Target sequence: MSKLQKSEEREERVLAKLREICLALPGAREVRTWGHPTFQAGKKSFAVLEQYNGHLCICFKATLALQQLLIEDPRFFKSPYIGHQGWVSLIADRRPNWKEVQRLVRESHSLVSLFKPRSRMA

Starting binder sequence: SPEELDAIGEELAREQDDEDVDAARADQALDYLREAHDRAEANGGRPMTPEEFRARAERLLRELAEQ

The two are predicted to dock like this:
Amino acid sequence: MSKLQKSEEREERVLAKLREICLALPGAREVRTWGHPTFQAGKKSFAVLEQYNGHLCICFKATLALQQLLIEDPRFFKSPYIGHQGWVSLIADRRPNWKEVQRLVRESHSLVSLFKPRSRMA
Amino acid sequence: SPEELDAIGEELAREQDDEDVDAARADQALDYLREAHDRAEANGGRPMTPEEFRARAERLLRELAEQ
């Protein structure tokens, strides 16, 4: 089996498990944004499966304080482009700890579900 | 360099903070361009210059803000 086929099979397995976790959450739905599986609650995303610098990554939102704690572990890093908003990327090249992912994704879902931007006053 | 492109992308994403744009959608637009750059390098094509990356990223992010 080629490296490409093995990589695609791993992504499929990770996506299947991520779907189980994400779609069990209130109001969650899956979309594809620029080809990447994305999970949204209302208009806000709370988890993404993407590739970055050759790594399969599960991305989610955290508080800035939690982000700083998580990135002390080399499995996690501050997400590119949007890390300033608390987004974190978890390397999923090897089997993730799914209980850990479930906790982090549930927290991300909670964070984005409580957000009510002031600009929507009209 | 990949680091330079990522720095440009972060700069532009920060400029979108006031636009009520979903952060993950901005991330995905920027990641799409970065993946295209990386494929061009890997396949012996012509990768985007930082200036080309900035111009394309600005266009995509503006389109997101207008939705």

The target is phosphoribosylglycinamide formyltransferase from an Acidobacteriota bacterium, possibly just one domain of it. Its site combines strands bearing Ser45, Val48, Glu50, Tyr52 and Trp87, loops bearing Trp34 and Pro80 to Ile82, and a helical stretch with His84 and Gln85. The binder, a 67-residue miniprotein, meets it mainly through its first two helices and the loop between them.

All structures and changes in binding described here are computed, not measured. Each design is compared with the reference, the best design so far, initially the starting binder.

## Design 1

Binder Gly9 grazes target Tyr81, Ala24 rests on target Trp87, and Asp27 lies against target Ile82, near the like charge of Glu50. Is G9A+A24I+D27M worth pursuing?

Yes, it is predicted to bind better, and it becomes the reference. Ala9 packs against target Tyr81, Ile24 against Ser45, Val48, Cys59 and Trp87, and Met27 against Cys59, Pro80 and Ile82. Binder Gln28 gains a hydrogen bond to target Thr33, while Asp6 loses its bonds to target Tyr52 and Tyr81. Filling a nonpolar patch and removing a repulsion probably help, though no single mutation can be credited.

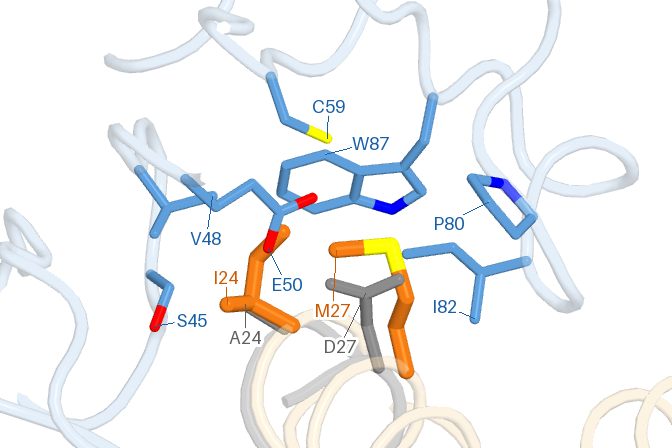
D27M and A24I near target Val48, Glu50, Ile82 and Trp87, with old side chains gray, new ones orange and target residues blue. Dashes in these pictures mark polar contacts in a single prediction; the text goes by what most predictions agree on, which may be fewer bonds.

## Design 2

Binder Glu10 leans on target Tyr81. Would E10D outcompete the reference?

Plausibly not; the models look evenly matched. The shorter Asp10 only brushes the ring, and binder Asp18 gains a salt bridge to target Lys44. The Glu10 contact may be worth little. The reference stays.

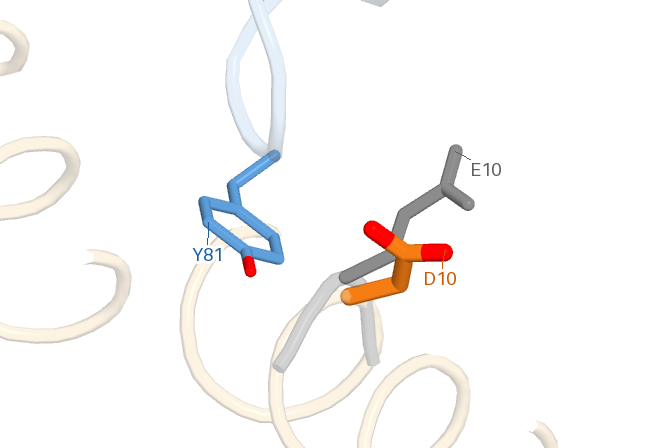
E10D beside target Tyr81.

## Design 3

Binder Arg14, in the first helix, lies against target His84. What is the verdict on R14Y?

It is predicted to be detrimental and is dropped. Tyr14 still touches target His84, so the contacts do not explain the loss. Arginine's charge or flexibility may matter.

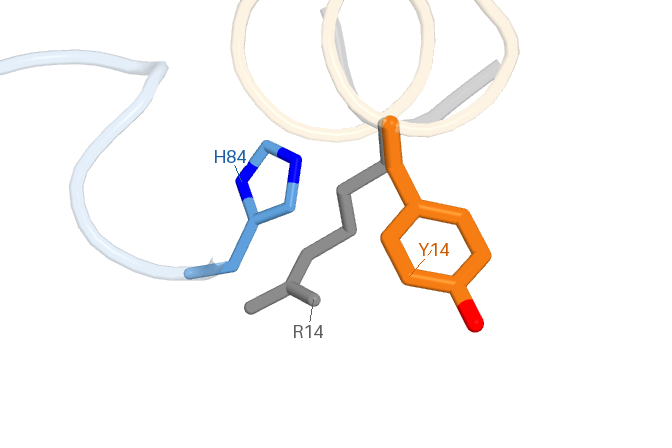
R14Y beside target His84.

## Design 4

Binder Ala13 sits against target Tyr81. Does A13T leave binding unchanged?

Yes, about unchanged in the prediction, so alanine stays. Thr13 hydrogen-bonds to the backbone of target Tyr81 and touches Ile82. The new bond may only repay the cost of taking a hydroxyl out of water.

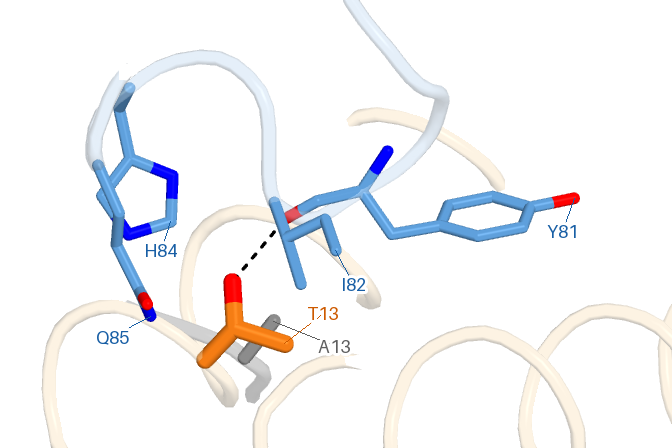
A13T with target Tyr81, Ile82, His84 and Gln85.

## Design 5

Binder Arg25, early in the second helix, rests on target Thr33. Does R25P increase binding, decrease it or leave it alone?

Predicted binding increases, making this the reference. Pro25 merely grazes target Trp34, but binder Asp17 now packs against target His84 and hydrogen-bonds to His84 and Gln85. Proline is often tolerated in a helix's first turn, and its rigidity may help position the preceding loop.

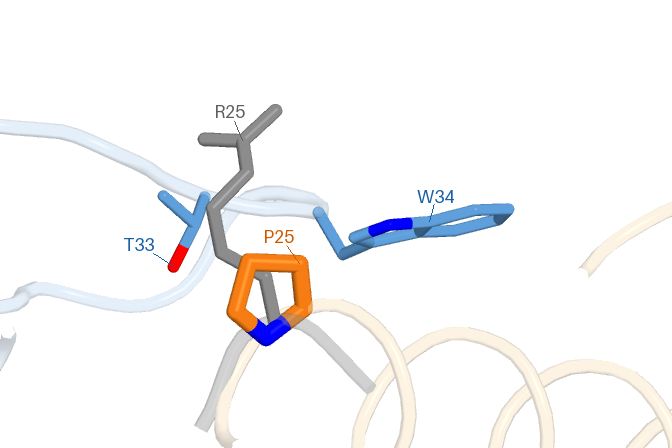
R25P near target Thr33 and Trp34.

## Design 6

Binder Asp20 brushes target Lys44, Ala23 packs against target Ile82, and Arg34 grazes target Tyr81. Before D20E+A23F+R34E is ordered, is it expected to hurt binding?

Yes, predicted binding suffers badly, and the design is discarded. No reliable bound arrangement emerges, so its contacts are unknown. Phenylalanine may be too large for the space at position 23, but the other mutations could also be responsible.

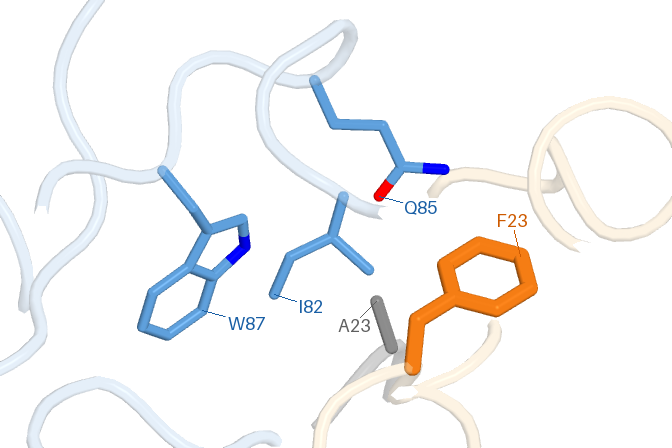
A23F with target Ile82, Gln85 and Trp87.

## Design 7

Binder Glu10 touches target Tyr81, and Asp31 touches target Tyr52. Binder Asp22 lies against target Lys44 and hydrogen-bonds to the side chain and backbone of Ser45. Is E10D+D22N+D31E worth pursuing?

No, it is predicted to bind far worse. Asp10 skims target Tyr81, Asn22 has no lasting contact, and Glu31 packs against target Tyr52 and Tyr81 but approaches the negative Glu50. Binder Asp17 also lets go of target His84 and Gln85. Since E10D alone is neutral, the lost loop anchor and the repulsion are the likelier causes.

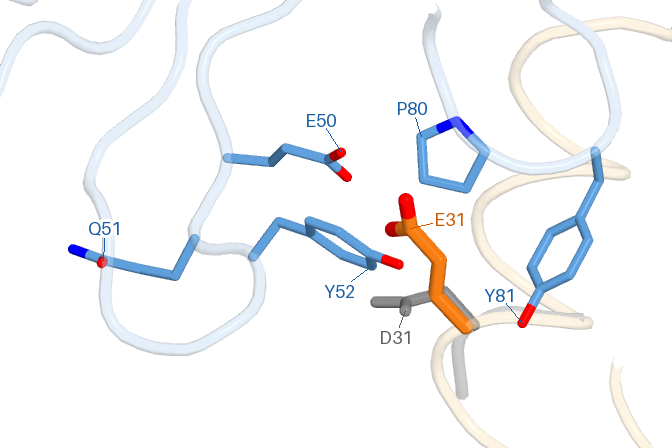
D31E among target Glu50, Tyr52, Pro80 and Tyr81.

## Design 8

Binder Ala9, Arg14 and Asp31 rest on target Tyr81, His84 and Tyr52, respectively. Would A9S+R14E+D31E outcompete the reference?

No, the prediction has it losing. Ser9 keeps its contact, Glu14 only brushes target His84 and Gln85, and Glu31 again nears target Glu50. Binder Asp17 loses its hydrogen bonds, while Asp22 and the Pro25 backbone gain bonds to target Gln40 and Trp34. Either new glutamate could be at fault.

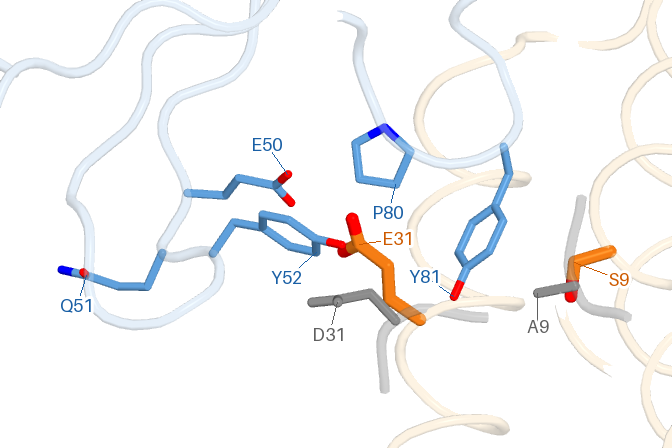
D31E and A9S with target Glu50, Tyr52, Pro80 and Tyr81.

## Design 9

Binder Glu10 still leans on target Tyr81. What is the verdict on E10D, now with Pro25 present?

The prediction is neutral, and the reference stays. Asp10 again makes only glancing contact, which suggests that this acid's length matters little.

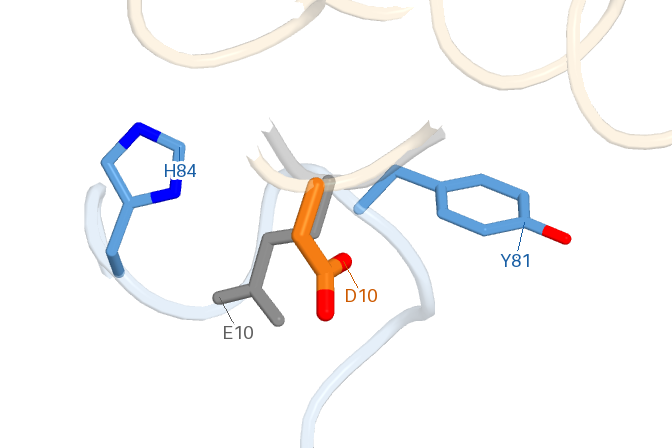
E10D near target Tyr81 and His84.

## Design 10

Binder Arg14 lies against target His84, the Glu19 backbone hydrogen-bonds to target Lys44, and Leu60, in the third helix, grazes target Trp34. Does R14M+E19R+L60Y leave binding unchanged?

No, predicted binding goes down. Met14 keeps its contact and Tyr60 packs against target Trp34, but Arg19 has no stable partner. Binder Asp17 and Gln28 lose packing against target His84 and His36, although Asp20 gains a salt bridge to target Lys44. Losing Arg14 may contribute, as may placing a positive charge near that lysine.

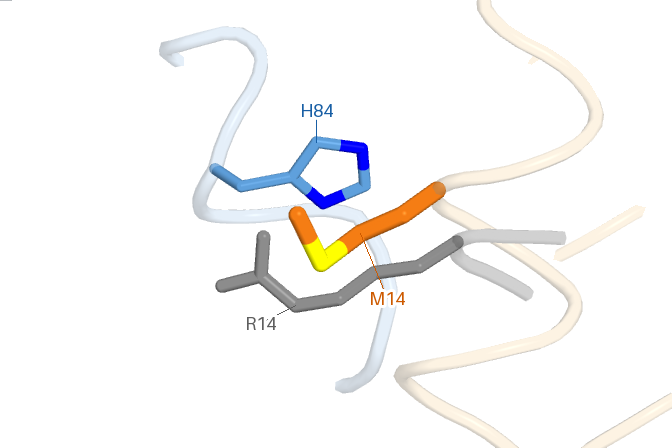
R14M beside target His84.

## Design 11

Binder Glu10 rests on target Tyr81, Arg34 skims the same ring, and Leu60 brushes target Trp34. Is binding with E10M+R34K+L60I increased, decreased or unchanged?

It is decreased in the model, so the reference stands. Met10 and Lys34 touch target Tyr81 much as their predecessors do, and Ile60 packs against target Trp34. These contacts leave the decline unexplained.

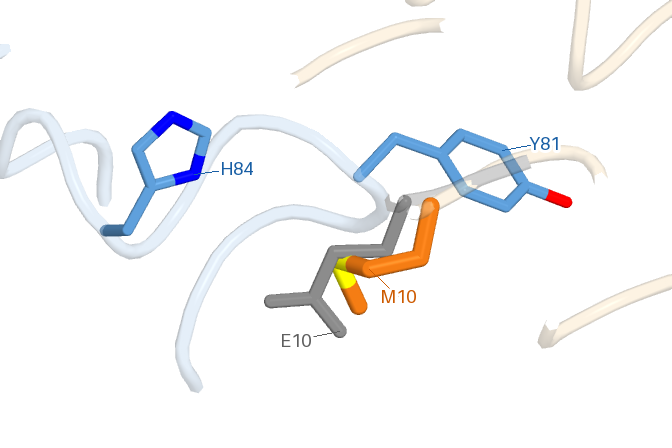
E10M near target Tyr81 and His84.

## Design 12

Binder Gln28 hydrogen-bonds to the backbone and side chain of target Thr33 and packs against Thr33, Trp34 and His36. Should we expect Q28N to hurt binding?

No, it is predicted to be essentially neutral, and glutamine stays. Asn28 keeps the hydrogen bonds and the contact with target Trp34 but gives up the other packing. The amide probably matters more than the chain's length.

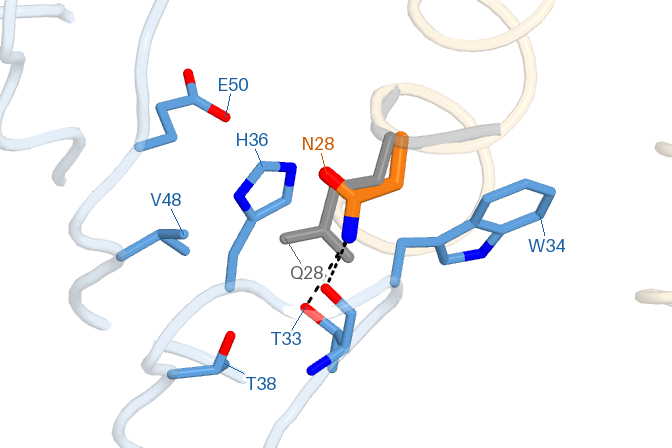
Q28N with target Thr33, Trp34 and His36.

## Design 13

Binder Arg59, in the third helix, makes no sustained contact with the target. Is R59E worth pursuing?

Not for binding, which is predicted to stay about the same. Glu59 is also out of contact, which likely explains why reversing the charge does so little.

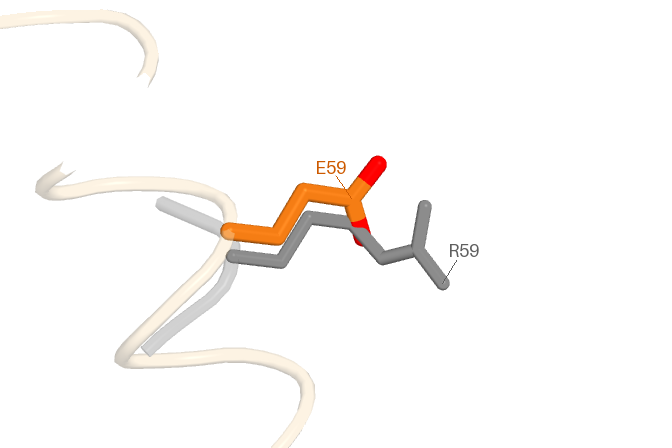
R59E, with no target residue close enough to be drawn.

## Design 14

Binder Glu10 touches target Tyr81, Asp22 grips target Lys44 and Ser45, and Ile24 nestles against target Ser45, Val48 and Trp87. Would E10F+D22Y+I24F outcompete the reference?

No, it is predicted to lose by a wide margin, and no trustworthy complex is obtained. Tyrosine removes the anchoring carboxylate and Phe24 may overfill its pocket, but the mutations' effects cannot be separated.

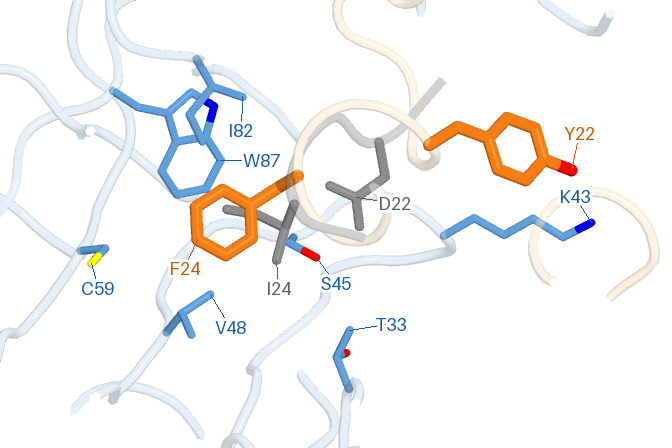
I24F and D22Y near target Lys43, Ser45, Val48 and Trp87.

## Design 15

Binder Asp31, in the second helix, lies against target Tyr52. What is the verdict on D31V?

It is predicted to be beneficial and becomes the reference. Val31 packs against target Tyr52, Pro80 and Tyr81, and binder Asp6 regains its hydrogen bond and packing with target Tyr81. These rings, with Glu50 nearby, probably suit a nonpolar group better than an acid, consistent with the poor predictions for both Glu31 designs.

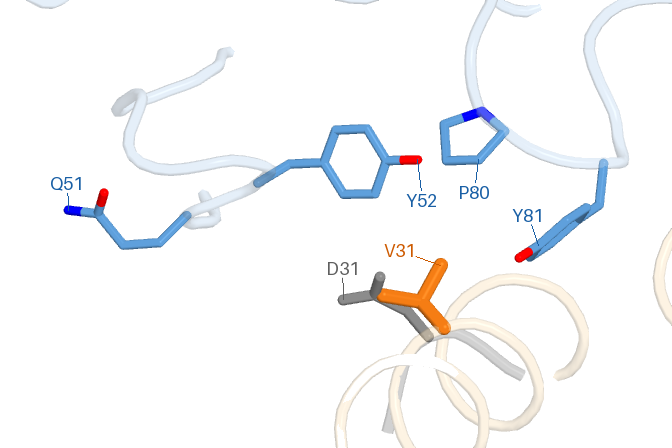
D31V with target Gln51, Tyr52, Pro80 and Tyr81.

## Design 16

Binder Glu3 has no steady contact, Glu10 now only grazes target Tyr81, and Glu35 brushes target Gln51 and Tyr52. Does E3A+E10D+E35Q leave binding unchanged?

Yes, predicted binding is about the same, and the reference stays. Ala3 remains out of contact, Asp10 skims target Tyr81, and Gln35 lightly touches target Gln51, Tyr52 and Asn53. All seem too peripheral to matter much.

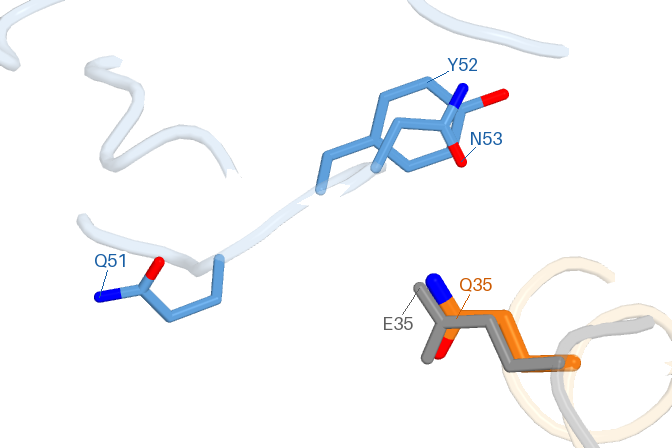
E35Q near target Gln51, Tyr52 and Asn53.

## Design 17

Binder Glu35 still brushes target Gln51 and Tyr52. Does E35Q alone raise, lower or preserve binding?

It preserves predicted binding and is not adopted. Gln35 just reaches target Tyr52 and Asn53, so charge here appears unimportant.

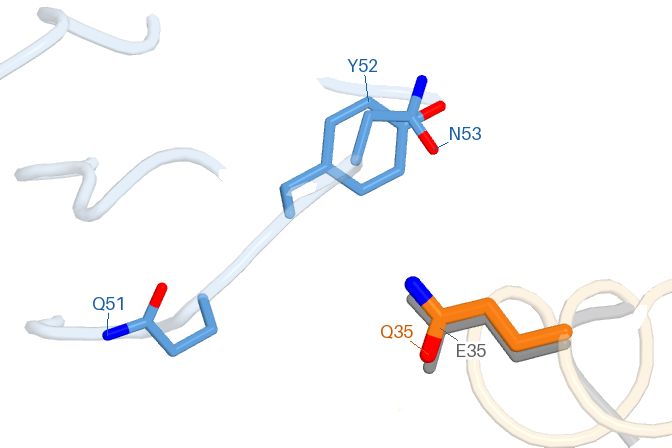
E35Q alone, with target Gln51, Tyr52 and Asn53.

## What the target wants

The best design overall is Design 15, carrying G9A+A24I+R25P+D27M+D31V. It is predicted to bind far better than the starting binder, with a confidently modelled interface.

Final binder sequence: SPEELDAIAEELAREQDDEDVDAIPAMQALVYLREAHDRAEANGGRPMTPEEFRARAERLLRELAEQ

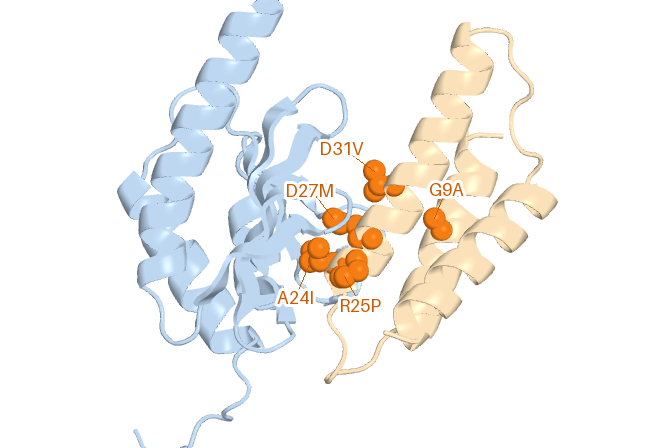
The final complex, with the target pale blue, the binder pale orange and side chains that differ from the start as orange spheres.

The predictions favor a nonpolar face on the binder's second helix: Ile24 against target Val48 and Trp87, Met27 against Pro80 and Ile82, and Val31 among Tyr52, Pro80 and Tyr81. Small residues at binder positions 9, 13 and 23 fit against target Tyr81 and Ile82. Proline at 25 and valine at 31 each improve predicted binding as single mutations.

Around this face, the models favor keeping binder Asp17 bonded to target His84 and Gln85, Asp22 bonded to target Ser45, an amide at 28 for target Thr33, and Arg14 against target His84. Binder positions 3, 35 and 59 tolerate the changes tried, and position 10 accepts either acid.

The predictions argue against acids at binder positions 27 and 31, near target Glu50, against replacing Arg14 or Asp22, and against bulky aromatics at 23 and 24. The warnings for positions 22, 23, 24 and 27 are less certain, because those residues change only alongside others.